A tryptophan on one strand of this Roadblock/LC7 domain-containing protein from Comamonadaceae is the landmark of the binding site, which also includes a nearby methionine and several charged residues. The binder is an antibody Fv. All structures here, and all gains, losses and ties, are computed rather than measured.

Target: MTTVEAFIYQLAAFPGVEGCALVDADTGMAWHHAGSMPDMEQIGEASIEFWRVHKRLSSHFRDFGNFNSSAHSFANRVIALFPCSREPALVLVCVATKGNIDWVRWGEKLAGLKHALALPRDQHLAGG

Starting Fv: VH: QVQLQHSGGGLEQPGGSLRISCAASGFTFSSYFMSWVRQAPGKGLQWVSTIKPSGSSAHYADSVRGRFTVSRDTSKNMVYLQMNSLRVEDTALYYCVKIYFYLDFWGQGTLVTVSS VL: DIQMTQSPATLSVSPGETVTLSCRASQSDESTVAWYRHKAGQAPMILVSGTSNLYSGAPARFSGSGYGTEFTLTITSLQSEDFAVYYCLQRYRGSYTFGQGTKVEVK

Here is the predicted structure of the unmutated complex.
Amino acid sequence: MTTVEAFIYQLAAFPGVEGCALVDADTGMAWHHAGSMPDMEQIGEASIEFWRVHKRLSSHFRDFGNFNSSAHSFANRVIALFPCSREPALVLVCVATKGNIDWVRWGEKLAGLKHALALPRDQHLAGG
Amino acid sequence: QVQLQHSGGGLEQPGGSLRISCAASGFTFSSYFMSWVRQAPGKGLQWVSTIKPSGSSAHYADSVRGRFTVSRDTSKNMVYLQMNSLRVEDTALYYCVKIYFYLDFWGQGTLVTVSS
Amino acid sequence: DIQMTQSPATLSVSPGETVTLSCRASQSDESTVAWYRHKAGQAPMILVSGTSNLYSGAPARFSGSGYGTEFTLTITSLQSEDFAVYYCLQRYRGSYTFGQGTKVEVK
């Protein structure tokens, strides 16, 4: 198991989080997914279209600063999208309940994933 | 060290079948997408297929869809390309490629020749 | 399907020159391109990803740019190992599409 894959499992293991998927925004294919959500891979891949809309419209919002995240609220769940890497273009898709989730600690774990993705590719290969 | 070792190339008749293989070592095989890319004599590079790390799904170029099947065996660190209904235009050097978001590490290739 | 058209087909230049290679996508889809150098008898080498990002291990003399459907690769101070065929690549919706290649040869 690579370091990046391990972060996906850890992010999906938080109470209230039902699944995570790391999706390649260019190909639309999930690299890794984890959690209890039965169709997490398919949900992650479908959800990348929300990020593509933000990317396509981003020139309208460039005075707002860097895009950080989006959240799409349903009756019982939230789908949240977090750009994790610009090159390659990777987005973490998170499906979570609307209950008490420790988003502060989850965000610290996400920062760890972003750091791991920023390392030279040789260090990504050393995962195990 | 990353290594991609080819086997299984050769000569076939049009309409025939052939399986080519790629043995991977030096990286966590089950964590990476794998691709096949080919180059016909005197031609440029052409992507053929890509398979997810899990092996759960794959994508194919239009020219091979329905005739070629990519698969992987994580217990043996192997990638396979089953080529059915071969055509003369399938003649090419076939590269096995490890994907790290892009076509990152390439094997040496194996030659497939389709002629009557 | 997206087609990637490279120009020129062949470029004859001297060592030390600066050259610019072009790649055009048949339609805009917000995707980026990568550039590869393919020397005879060797595996292709990625030079640029994400249209403009120098890939780890690629020489600093390579740079990429582009927007919409128009993309370029620039090689400054061309070295002997740079006489090769160059390909642009687009990743789009589960597919990878190479251009037909530009051959850079010694004048």

Binder residues carry H: or L: for the heavy or light chain, and target residues have no prefix. Numbering runs sequentially along each chain.

## Variant 1: H:K52H + H:Y102N

Following H:K52H + H:Y102N, predicted binding is reduced relative to the starting design. H:Lys52 originally lies against Met29 and forms salt bridges with Glu41 and Glu45, while H:Tyr102 hydrogen-bonds to Glu87. A mostly neutral histidine and a short asparagine probably serve these acids less well, but the variant cannot be placed reliably, and neither edit can be blamed alone.

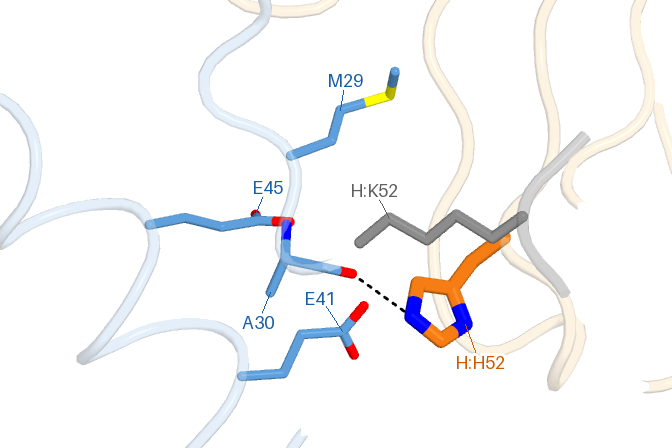
H:K52H beside Met29, Glu41 and Glu45, with the old side chain gray, the new one orange and target residues blue. Each close-up shows one of several predicted models, with close polar atoms joined by dashes; the text follows the consensus of the predictions, so the two can differ.

## Variant 2: H:F101L

Against the current lead, still the starting design, H:F101L is predicted to lose heavily on binding. H:Phe101 in CDR-H3 rests on Trp31, Pro88 and Leu90. Leucine is also hydrophobic, but may be too small to cover that patch. No dependable pose is available to check this.

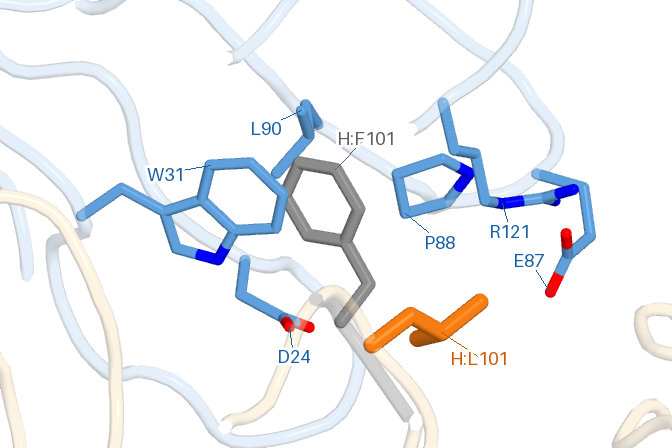
H:F101L with target residues including Trp31, Pro88 and Leu90.

## Variant 3: H:S56Y

Introduced into the binder, H:S56Y leaves predicted affinity about the same. H:Ser56 in CDR-H2 only grazes Glu41, and tyrosine finds no lasting partner. Elsewhere, L:Asn53 loses its packing against Glu87. The extra bulk seems to buy nothing, and serine stays.

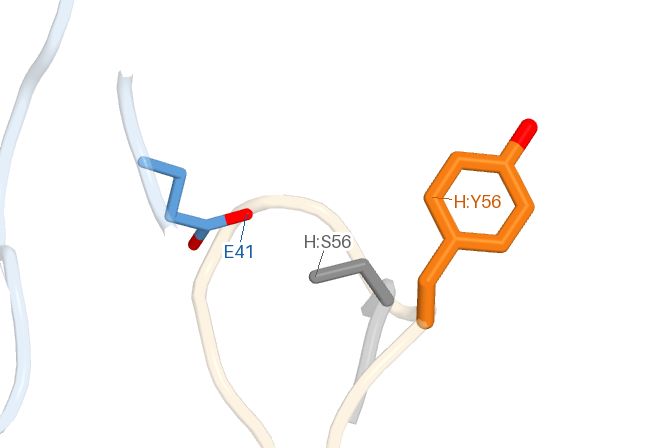
H:S56Y near Glu41.

## Variant 4: H:I99H

Following H:I99H, computed binding is sharply reduced. H:Ile99 in CDR-H3 merely brushes Trp31, and the variant has no reliable pose, so contacts do not explain the size of the loss. Perhaps isoleucine supports the loop in a way that polar histidine cannot.

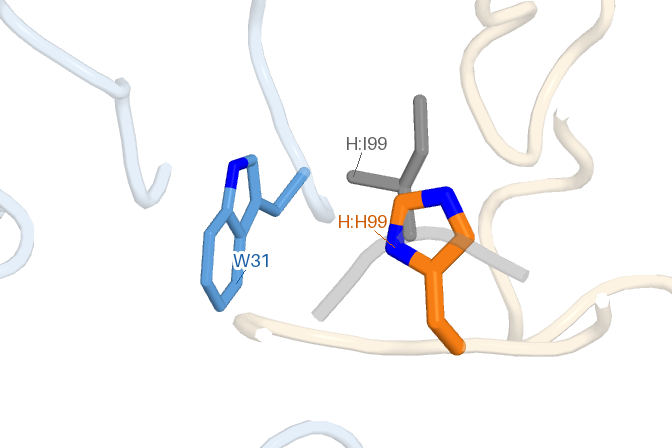
H:I99H near Trp31.

## Variant 5: H:Y102S + L:G50Y

Against the current lead, H:Y102S + L:G50Y is expected to bind far more weakly. Both original residues hydrogen-bond to Glu87, L:Gly50 through its backbone. Serine may fall short of that acid, and a ring replacing glycine may crowd it. With paired edits and an uncertain pose, either could be responsible.

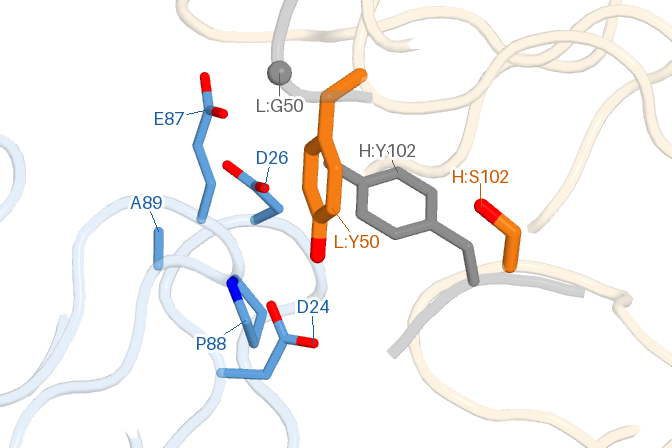
H:Y102S + L:G50Y with Asp24, Asp26, Glu87 and Pro88.

## Variant 6: H:F27L + H:Y102F

Introducing H:F27L + H:Y102F severely compromises predicted affinity and leaves no trustworthy pose. Phenylalanine keeps the ring of H:Tyr102 but lacks the hydroxyl for bonding to Glu87, which is a tempting explanation. However, H:Phe27, despite having no steady target contact, could matter to the shape of CDR-H1.

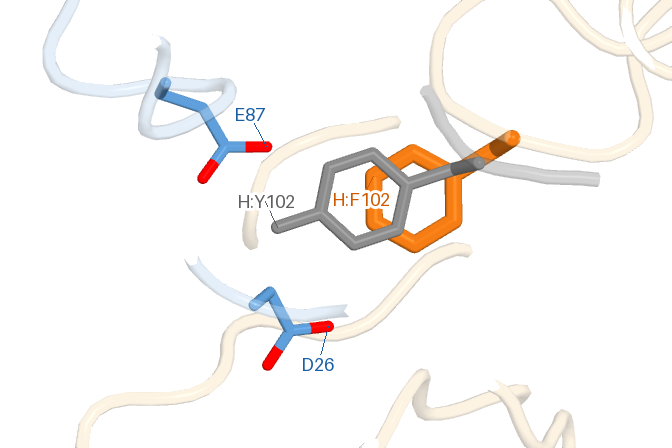
H:Y102F beside Asp26 and Glu87.

## Variant 7: L:G94Y

Following L:G94Y, predicted binding is enhanced, and this becomes the current lead. L:Gly94 in CDR-L3 offers a backbone hydrogen bond to the backbone of Thr27. Tyrosine keeps it, lies against Gly28 and Met29, and hydrogen-bonds to Glu45. A ring with a polar tip seems well suited to this mixed surface, outweighing the lost packing of L:Asn53 against Glu87.

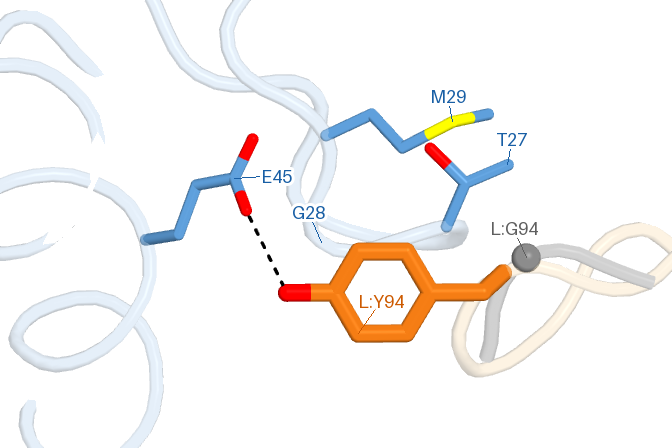
L:G94Y with Thr27, Gly28, Met29 and Glu45.

## Variant 8: H:F33L

Against the current lead, H:F33L likely ties on computed binding and is not kept. Leucine touches Met29 and Trp31 just as H:Phe33 does, suggesting that hydrophobic contact here does not require a ring. Elsewhere, H:Thr50 gains contact with Met29, while L:Glu30 comes away from Lys55.

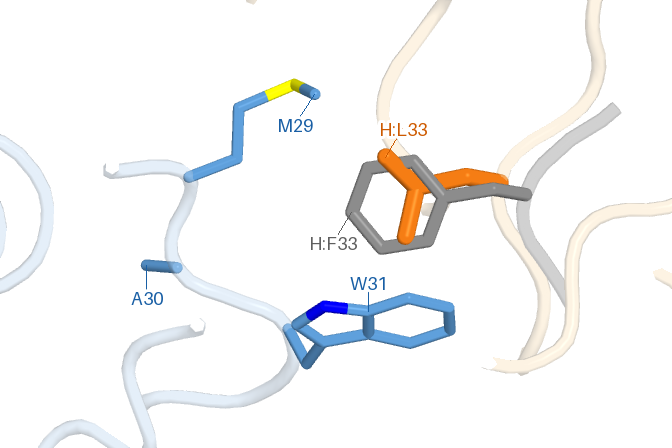
H:F33L beside Met29, Ala30 and Trp31.

## Variant 9: L:E30M

Introduced into the binder, L:E30M roughly conserves modelled affinity, so the lead is unchanged. L:Glu30 leans on Lys55, whereas methionine makes a backbone hydrogen bond to it. H:Ser31 gains a backbone bond to Trp31 as H:Ile99 loses its packing there. The negative charge appears dispensable in this background.

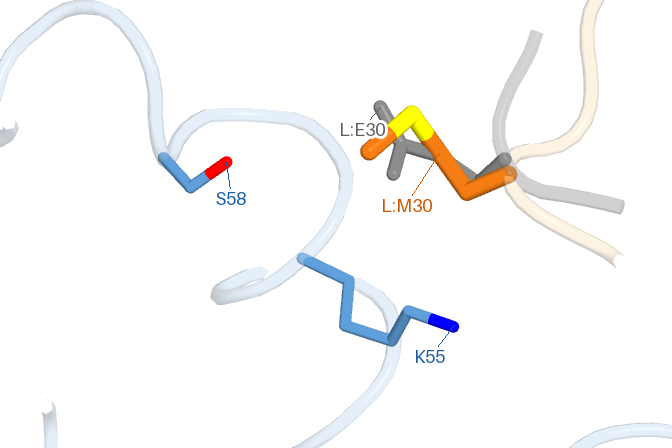
L:E30M near Lys55 and Ser58.

## Variant 10: H:Y102I

Following H:Y102I, predicted binding is greatly reduced. This edit isolates H:Tyr102, which both touches and hydrogen-bonds to Glu87. Isoleucine has neither ring nor hydroxyl, and yields no convincing pose. Losing this tyrosine may therefore also have contributed to the earlier paired losses.

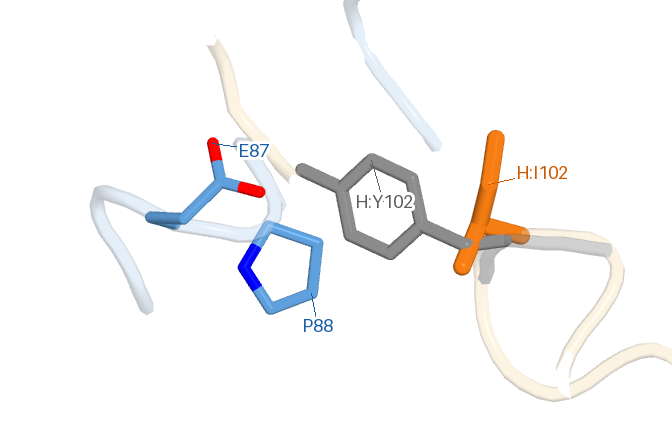
H:Y102I beside Glu87 and Pro88.

## Variant 11: L:S56A

Against the current lead, L:S56A is a predicted tie and is not carried forward. L:Ser56 in CDR-L2 makes a backbone hydrogen bond to Arg121, while alanine holds no consistent contact. That bond apparently contributes little.

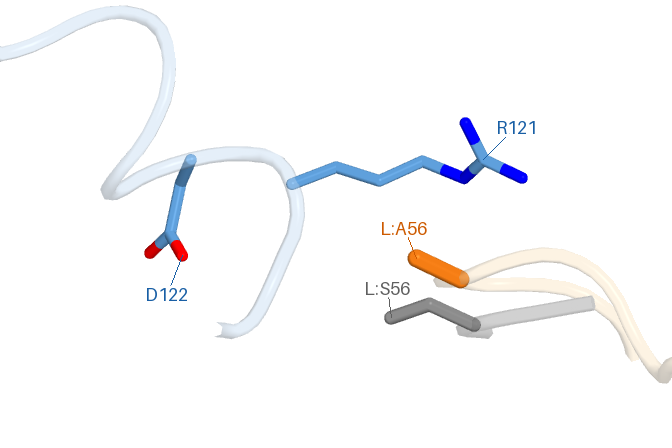
L:S56A near Arg121 and Asp122.

## Variant 12: L:S31T + L:Y96W

Introducing L:S31T + L:Y96W improves predicted affinity, and both edits join the lead. L:Thr31 reaches Asp26, where serine had no stable contact, and L:Trp96 retains tyrosine's contact with Met29 using a larger ring.

Nearby, L:Asp29 gains a backbone hydrogen bond to Arg52 and L:Glu30 a salt bridge with Arg56. H:Thr28 also meets Met1. In exchange, the H:Lys52 bridge to Glu45 goes, as does the packing of H:His59 against Met29 and H:Tyr102 against Glu87. Better seating of CDR-L1 could explain the gain, but neither edit can take sole credit.

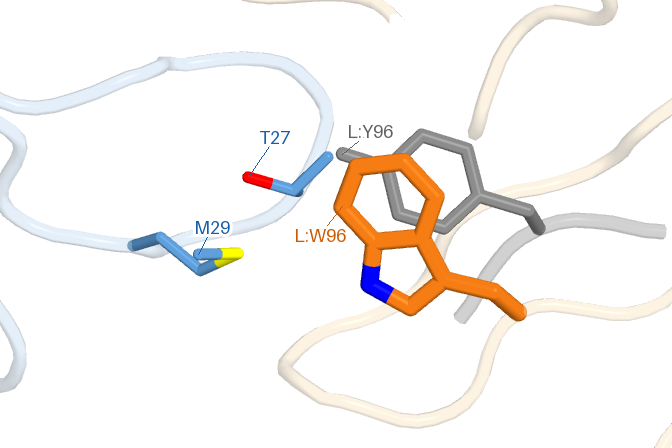
L:Y96W with Thr27 and Met29.

## Variant 13: L:D29T + L:S49N

Following L:D29T + L:S49N, computed binding is reduced, and the pair is dropped. Asparagine preserves the hydrogen bond from framework residue L:Ser49 to Glu87, but threonine loses the backbone bond from L:Asp29 to Arg52. The L:Glu30 bridge to Arg56 also disappears, along with heavy-chain contacts to Met1 and Pro88. A restored H:Lys52 bridge to Glu45 and added CDR-L3 contacts with Asp26 and Thr27 apparently do not compensate. A loosened CDR-L1 is plausible, though the edits are not separated.

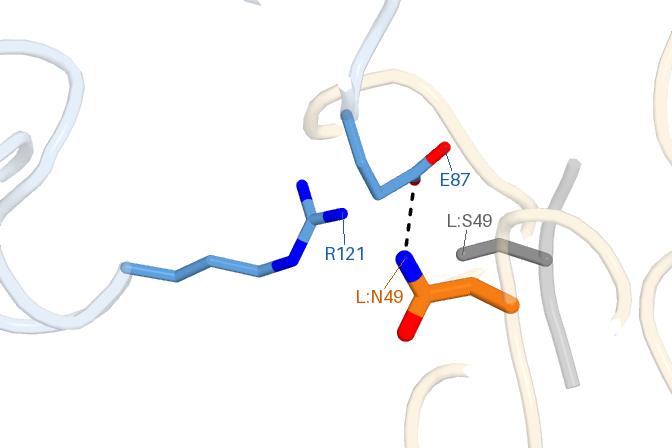
L:S49N near Glu87 and Arg121.

## Variant 14: H:F101W + L:T32Y

Against the current lead, H:F101W + L:T32Y likely loses on predicted binding and is set aside. Tryptophan covers the same residues as H:Phe101: Trp31, Pro88, Leu90 and Leu117. L:Tyr32 still touches Asp26 but loses threonine's backbone and side-chain hydrogen bonds to it. The pose shifts, breaking the CDR-L1 links to Arg52 and Arg56 and the H:Tyr102 contact with Pro88. Either larger side chain could be pushing the Fv out of place.

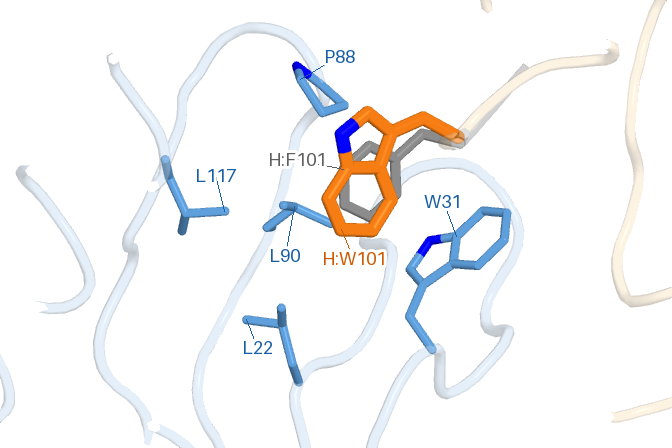
H:F101W among Leu22, Trp31, Pro88, Leu90 and Leu117.

## Variant 15: H:P53K

Introduced into the binder, H:P53K improves modelled affinity and is kept. H:Pro53 in CDR-H2 has no persistent target contact, whereas lysine forms a salt bridge with Glu5 and a hydrogen bond to His32. Its reach and positive charge probably account for the gain, at the cost of the H:Thr28 contact with Met1.

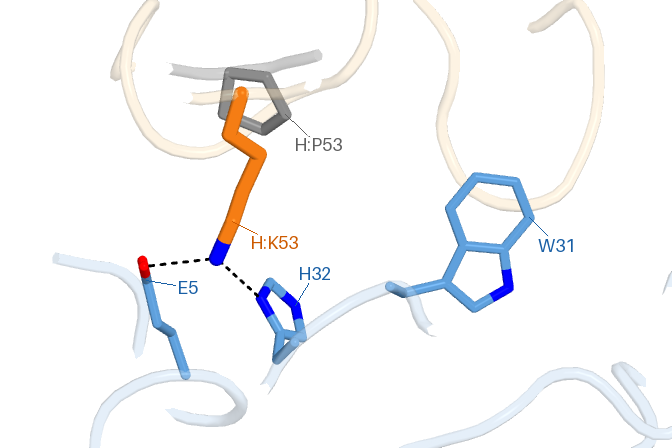
H:P53K with Glu5, Trp31 and His32.

## What the predictions favor

The best design overall carries H:P53K + L:S31T + L:G94Y + L:Y96W. It is predicted to bind far better than the starting Fv, and its interface is modelled with confidence.

Final Fv: VH: QVQLQHSGGGLEQPGGSLRISCAASGFTFSSYFMSWVRQAPGKGLQWVSTIKKSGSSAHYADSVRGRFTVSRDTSKNMVYLQMNSLRVEDTALYYCVKIYFYLDFWGQGTLVTVSS VL: DIQMTQSPATLSVSPGETVTLSCRASQSDETTVAWYRHKAGQAPMILVSGTSNLYSGAPARFSGSGYGTEFTLTITSLQSEDFAVYYCLQRYRYSWTFGQGTKVEVK

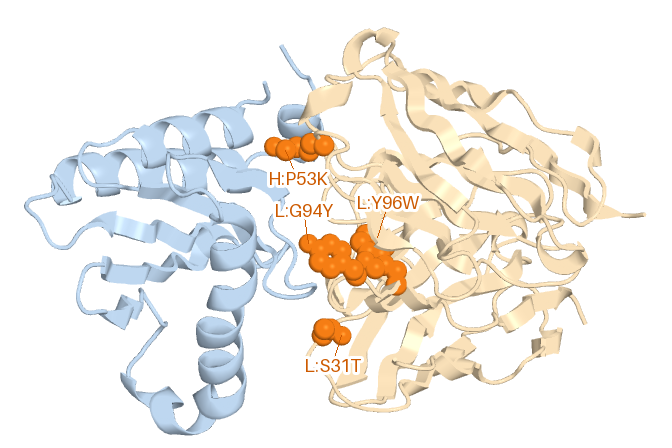
The final complex, with the target pale blue, the binder pale orange and side chains that differ from the start as orange spheres.

The predictions favor preserving CDR-H3: isoleucine at H:99 beside Trp31, phenylalanine at H:101 on the Trp31, Pro88 and Leu90 patch, and tyrosine at H:102 bonding to Glu87. Around Met29 they favor hydrophobic cover, with phenylalanine or leucine at H:33 and a tyrosine at L:94 that also reaches Glu45. L:Trp96 and L:Thr31 are supported as a pair.

The target's acids appear to want positive charges and hydrogen-bond donors. The clearest case is H:Lys53 facing Glu5. H:Lys52 at Glu41 and Glu45, and L:Thr32 at Asp26, fit the pattern, although both are changed only in paired edits.

Avoid shrinking H:Phe101, replacing H:Tyr102 or putting histidine at H:99, and be wary of changes that pull CDR-L1 away from Asp26, Arg52 and Arg56. The substitutions tried at H:56, L:30 and L:56 make little predicted difference.